The target is a UPF0033 domain-containing protein from a Candidatus Rokubacteria bacterium.

Target sequence: MPVVADKMIDCLGLFCPMPIVKTREALLRMEPGQVLEVTSDDPGSEADMKSWAARTGNELLEMQRNGAVFRFFVRKAR

Starting nanobody, numbered sequentially along the chain: QVKLEESGGGLVQAGGSLRLSCAASGSISNLMFQGWFRQAPGKEREFVADILVLFGETYYADSVKGRFTIYRDNYKNTVYLQMNSLKPEDTAVYYCNAALFGKSPPYWGQGTQVTVSS

Predicted structure:
């Protein structure tokens, strides 16, 4: 079954640290267990999102890549 | 090129306290996280505490929450780990760790031994 997001944010055209900043801002307004989809075309965002999720305890459920565009699915921790 | 210099490890009795320090230097303008991991003999390295530098937000492993406090001196680019109410289970080599935006893998210090005797 595909991952279904509860909220989506569009970070296309943004460079570090902004995709992480926007992800953090969005998750602050969400409930634990909810899933955020983040779209980014910053080449550094794959490493940044993996590191940020692991270190904050949020779960990176899936990363999809289509050319230069990443779609991250992040579940907010309890 | 990031250099992480740890200090403050040692031998302490259970219930005691230690403070670890980690000074970061070099190309650190894009520093995302600075914090601590630990590894006990025969175990995998585990997360202890972290600071998201841009926002000053702190994160702790459940096993140390309430006993350990991480804080940072932004002028010195140094993080400290205040370890209180130490238990023999806290015995490990403690590694400073730094992650930079847009960079992988993160940087590691050489480690400092903490030994808690019963």
């Amino acid at each position: 079954m595909p991952v279904v997001a509860d909220k989506m944010i569009d970070c296309l055209g943004l460079f570090c640290p902004m995709p992480i900043v926007k992800t953090r801002e969005a998750l602050l307004r969400m409930e634990p267990g909810q899933v955020l989809e983040v779209t980014s075309d910053d080449p550094g965002s794959e490493a940044d999102m993996k590191s940020w999720a692991a270190r904050t305890g949020n779960e990176l459920l899936e990363m999809q890549r289509n050319g230069a565009v990443f779609r991250f699915f992040v579940r907010k921790a309890r | 090129q990031v250099k992480l210099e740890e200090s403050g490890g040692g031998l302490v009795q259970a219930g005691g306290s230690l403070r670890l320090s980690c000074a970061a230097s070099g190309s650190i303008s894009n520093l995302m996280f600075q914090g601590w991991f630990r590894q006990a003999p025969g175990k995998e390295r585990e997360f202890v505490a972290d600071i998201l530098v841009l926002f000053g937000e702190t994160y702790y492993a459940d096993s140390v929450k309430g006993r350990f406090t991480i804080y940072r001196d932004n002028y010195k680019n140094t993080v400290y780990l205040q370890m209180n109410s130490l238990k023999p289970e806290d015995t490990a080599v403690y590694y400073c760790n730094a992650a930079l935006f847009g960079k992988s893998p993160p940087y590691w210090g050489q480690g400092t031994q903490v030994t808690v005797s019963s």

All structures and binding effects described here are computed, not measured.

## L52F and E57D

In the binder's CDR2, L52 grazes target R24 and W52, while E57 packs against R24 and forms a salt bridge with it. Together, L52F and E57D raise predicted affinity, and this mutant becomes the baseline. F52 packs against target I20, R24 and W52, and D57 keeps the salt bridge. The larger ring probably fills space that leucine leaves open, although neither mutation is tested alone.

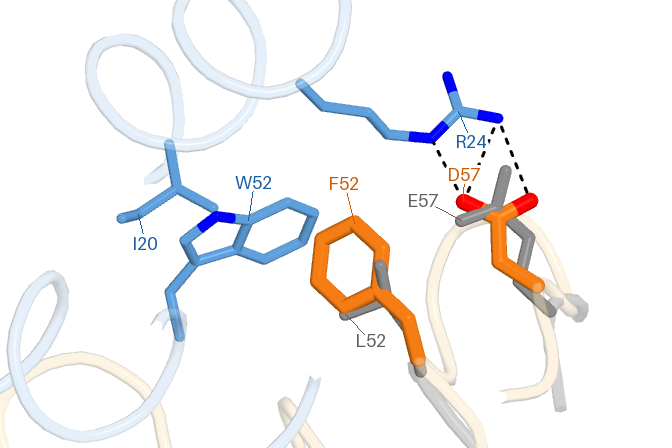
L52F and E57D beside target I20, R24 and W52, with old side chains in gray, new ones in orange and target residues in blue. The close-ups each come from a single predicted structure, whose polar contacts are dashed; the text counts only contacts that most of the models share.

## F101W

Binder F101, in CDR3, rests on target C16, P17 and I20. The F101W mutant is predicted to bind better than the baseline and replaces it. Tryptophan retains those contacts and also reaches target D48, suggesting that its broader ring covers this largely nonpolar patch more fully.

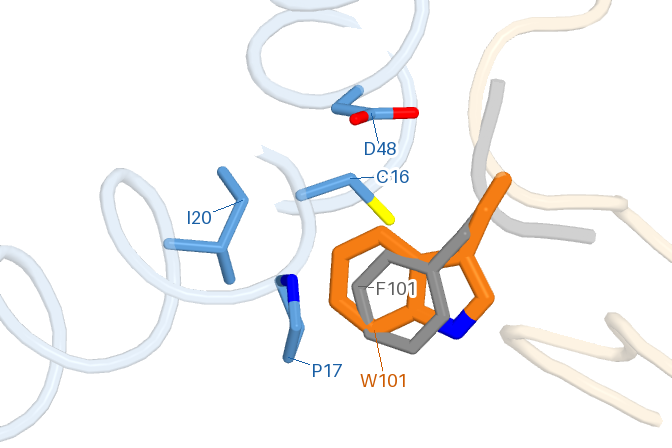
F101W with target C16, P17, I20 and D48.

## F33Q and G102T

Binder F33, in CDR1, lies against target W52, R55 and T56, and the backbone of G102 hydrogen-bonds to target D48. The pair F33Q and G102T appears to disfavor binding strongly and is discarded. T102 keeps the hydrogen bond and adds contacts with target C16 and G44, but Q33 retains only R55, and binder M32 loses target S51. Lost aromatic packing is a plausible cause, though the threonine may contribute.

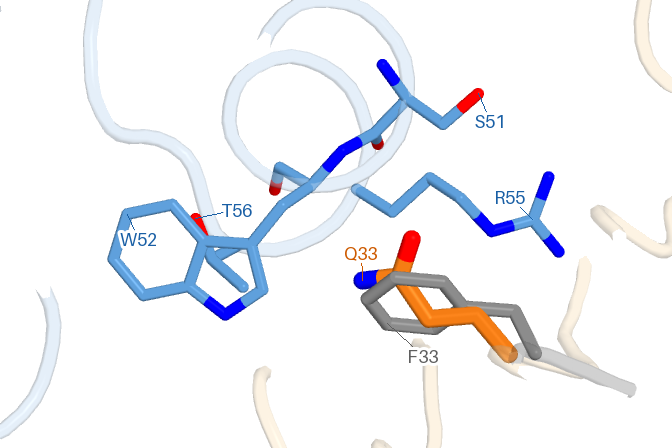
F33Q with target S51, W52, R55 and T56.

## A99P

Binder A99, in CDR3, touches target R55. The modeled complex suggests that A99P leaves binding essentially unchanged, so alanine stays. Proline makes the same contact, and either compact side chain seems to fit.

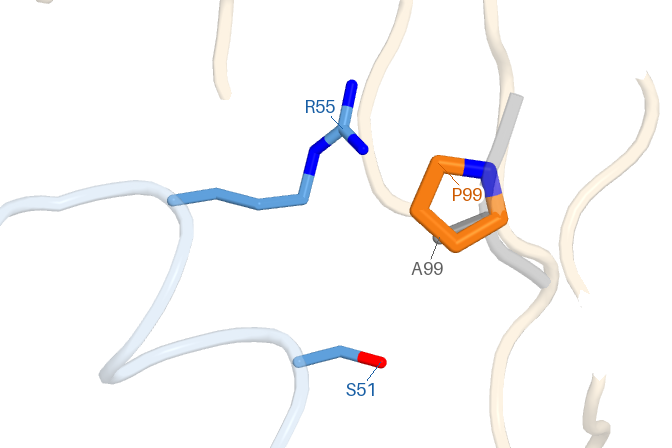
A99P with target S51 and R55.

## Y59F and G102N

Binder Y59, in CDR2, packs against target T56, while G102 offers its backbone to target D48. Y59F with G102N is expected to leave the complex about as stable as before, and neither is kept. F59 still meets T56. N102 preserves the backbone bond, adds another hydrogen bond to D48 and touches target C16 and G44. Unless the mutations offset each other, both the tyrosine hydroxyl and these extra contacts matter little.

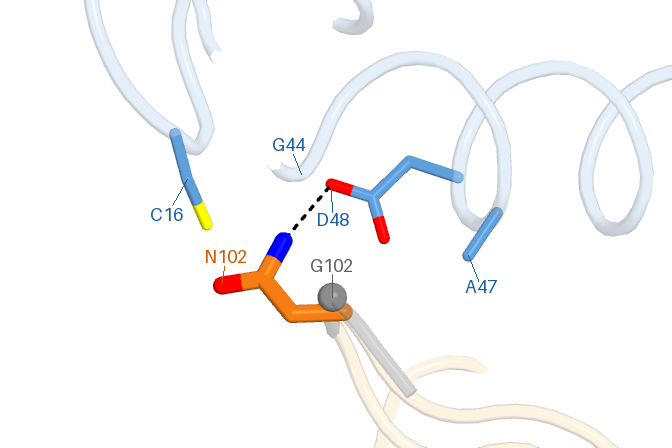
G102N with target C16, G44, A47 and D48.

## I28V and N30S

Binder I28 and N30, both in CDR1, make no consistent contact with the target. For I28V with N30S, the predicted verdict is a gain, and both enter the baseline. Neither new residue engages the target, so contacts do not explain the result. An indirect effect on loop shape is possible.

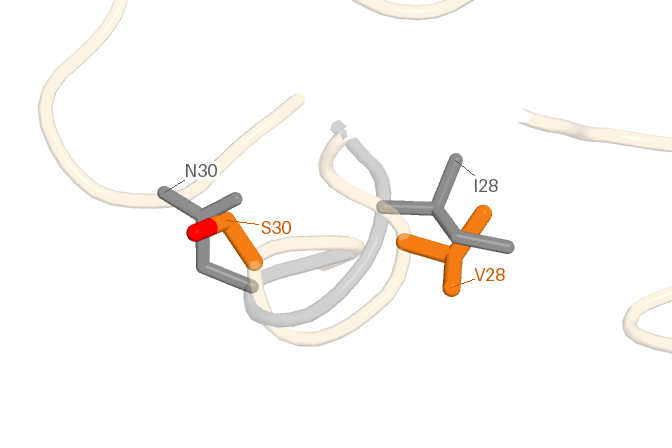
I28V and N30S, with no target residue near enough to be drawn.

## D57Y

Binder D57 forms a salt bridge with target R24. D57Y sharply lowers predicted affinity, and aspartate stays. Tyrosine packs against R24 but cannot pair with its charge, while binder F55 loses R24 and binder M32 loses target S51. The position appears to need an acid, with the bulky ring perhaps also disturbing its neighbors.

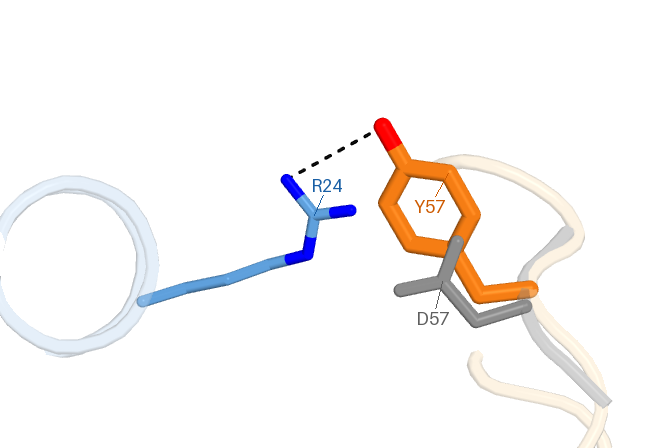
D57Y with target R24.

## L31I

Binder L31, in CDR1, has no lasting contact with the target. The L31I mutant is judged equivalent to the baseline in predicted binding and is not adopted. Isoleucine likewise stays clear of the target. A hydrogen bond from the backbone of binder N97 to target R55 disappears, apparently at little cost.

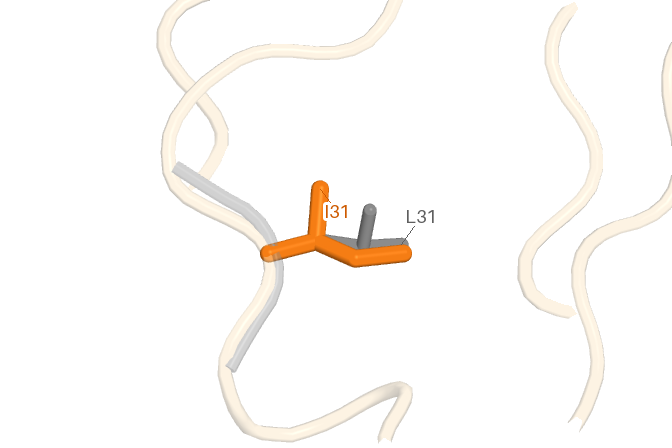
L31I, with no target residue near enough to be drawn.

## F52W and Y59W

Binder F52 now contacts target R24 and W52, and binder Y59 contacts target T56. Taken together, F52W and Y59W appear to disfavor binding in the model, and the baseline stands. The tryptophans retain these contacts, and the one at position 52 adds target I20, but binder A99 loses target R55. One or both rings may be too large to sit without shifting the interface.

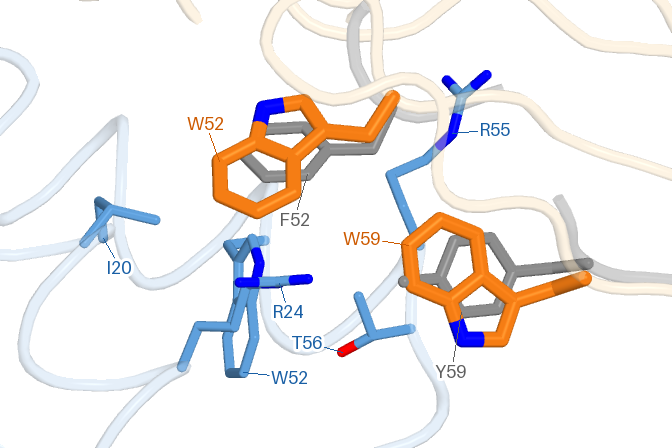
F52W and Y59W with target I20, R24, W52, R55 and T56.

## L54Y and L100T

Binder L54, in CDR2, rests on target P17, while L100, in CDR3, only brushes target D48. Modeling suggests that L54Y with L100T greatly loosens binding, so both leucines remain. Y54 keeps P17 and adds target V21, whereas T100 makes no persistent contact. These modest differences do not explain so large a loss, and neither mutation can be singled out.

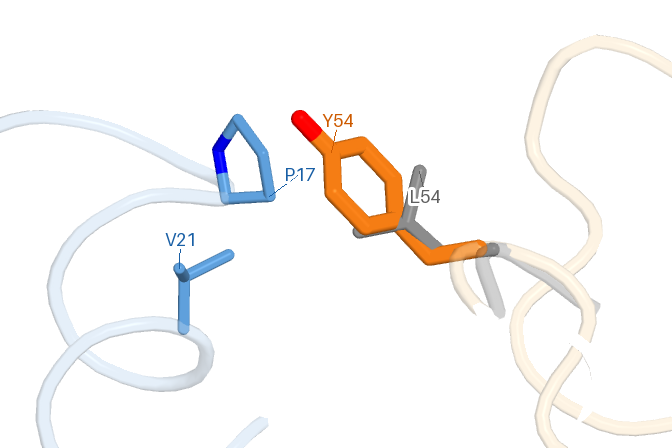
L54Y with target P17 and V21.

## L100E

Binder L100 lies at the margin of the interface, just grazing target D48. L100E is expected to weaken the complex and is dropped. Glutamate makes the same marginal contact, so packing offers no explanation. Its negative charge may be repelled by D48, or leucine may help support the loop.

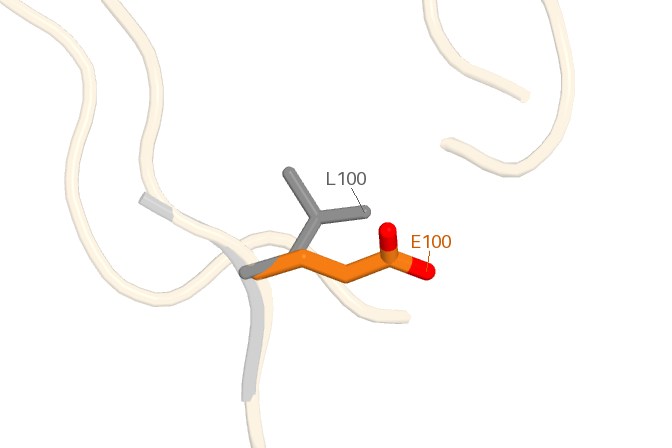
L100E, with no target residue near enough to be drawn.

## Y59T and A99K

Binder Y59 and A99 pack against target T56 and R55, respectively. For Y59T with A99K, the computed verdict is a loss, and neither is carried forward. T59 hydrogen-bonds to the backbone of R55, and K99 packs against and hydrogen-bonds to target S51. Binder F52 gains target I20, while N97 loses its backbone bond to R55. The new contacts seem not to repay the lost packing, and lysine may sit poorly near the positively charged R55.

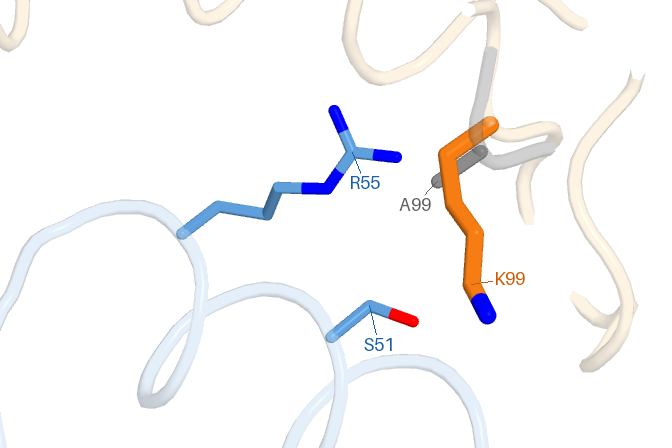
A99K with target S51 and R55.

## D50E

Binder D50, in CDR2, packs against target R55 and forms a salt bridge with it. D50E lowers predicted affinity, so aspartate is retained. The salt bridge survives, but binder M32 loses target I20 and S51, and binder N97 loses its backbone bond to R55. The extra methylene probably forces the surrounding interface to shift.

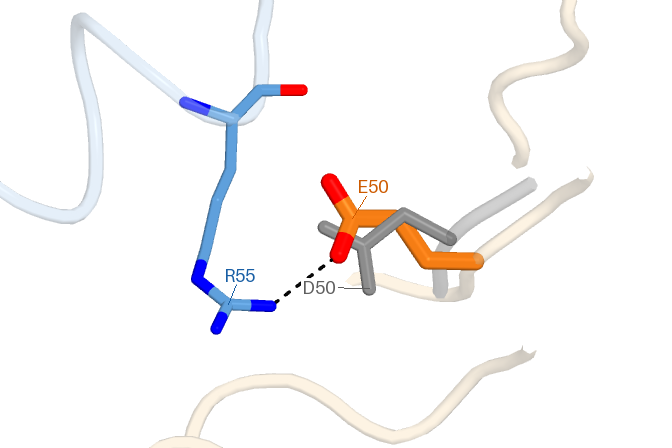
D50E with target R55.

## D50F

Binder D50 again starts as the charge partner of target R55. The D50F mutant is predicted to bind far worse than the baseline and is set aside. It yields no reliable bound structure, so its contacts cannot be read. Phenylalanine removes the charge and adds bulk, and the result is consistent with a site that needs a short acid.

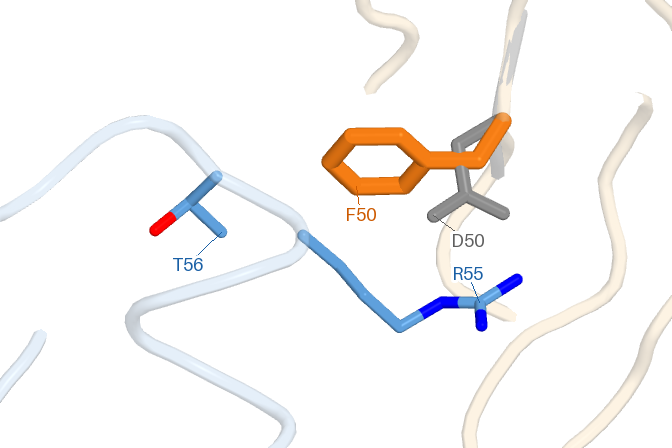
D50F laid onto the baseline's pose, with target R55 and T56.

## F55E and W101L

Binder F55, in CDR2, lies against target V21 and R24, while W101 covers target C16, P17, I20 and D48. In combination, F55E and W101L appear strongly unfavorable for predicted binding, and both aromatics stay. E55 forms a salt bridge with R24 but loses V21, and L101 retains only P17. Binder M32 loses target I20, S51 and W52, although binder F52 gains I20. An added charge pair seemingly cannot offset so much lost packing.

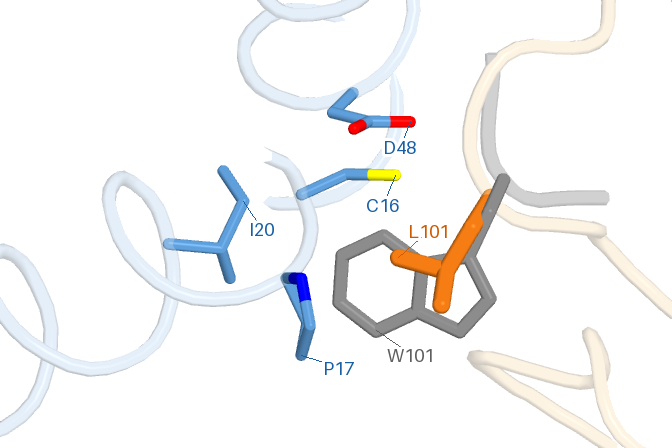
W101L with target C16, P17, I20 and D48.

## M32A and F52W

Binder M32, in CDR1, reaches target I20, D48, S51 and W52, and binder F52 meets target R24 and W52. The modeled complex suggests that M32A with F52W loosens binding severely, and the baseline is unchanged. A32 loses all consistent contact, while the new tryptophan leaves R24 for target S51 and R55, keeping target W52. Binder F33 loses target W52 and T56, N97 loses its backbone bond to R55, and F55 gains target I20. Removing methionine may open a cavity around which the interface rearranges, but the two mutations are not separated.

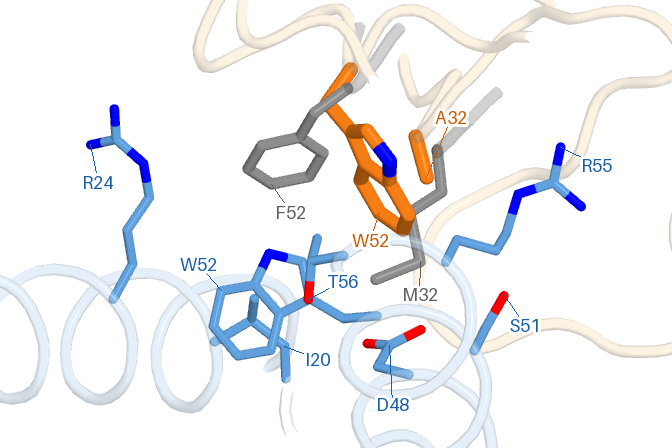
M32A and F52W with target I20, R24, D48, S51, W52, R55 and T56.

## Final design

The best design carries I28V, N30S, L52F, E57D and F101W. It is predicted to bind far better than the starting nanobody, with a confidently modeled interface.

Final sequence: QVKLEESGGGLVQAGGSLRLSCAASGSVSSLMFQGWFRQAPGKEREFVADIFVLFGDTYYADSVKGRFTIYRDNYKNTVYLQMNSLKPEDTAVYYCNAALWGKSPPYWGQGTQVTVSS

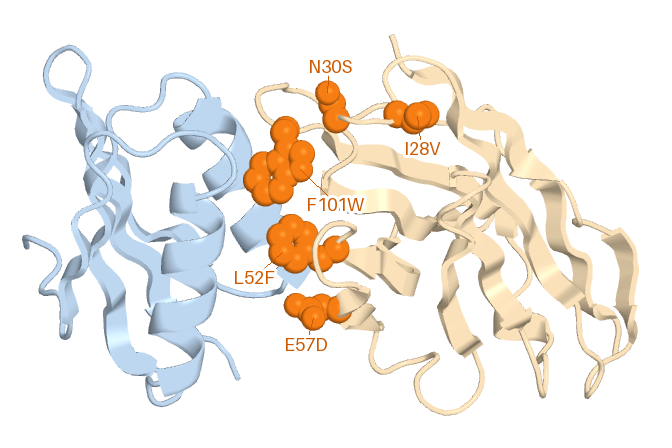
The final complex, with the target in pale blue, the binder in pale orange and side chains that differ from the start as orange spheres.

## What the target wants from a binder

The predictions favor nonpolar packing flanked by acids that pair with two target arginines. The clearest preferences are aspartate at binder position 50 for target R55, an acid at 57 for target R24, and tryptophan at 101 over target C16, P17, I20 and D48.

Paired mutations give less direct support for binder M32, F33 and F52 around target W52, F55 against target V21 and R24, and Y59 or F59 against target T56. The favored designs also keep leucines at 54 and 100, a compact residue at 99, and the backbone bond from position 102 to target D48. Binder V28 and S30 help as a pair without contacting the target.

The predictions argue against lengthening the acid at 50, replacing either acid with an aromatic ring, placing a negative charge at 100, or putting tryptophan at both 52 and 59. They also disfavor trading established nonpolar packing for new polar contacts.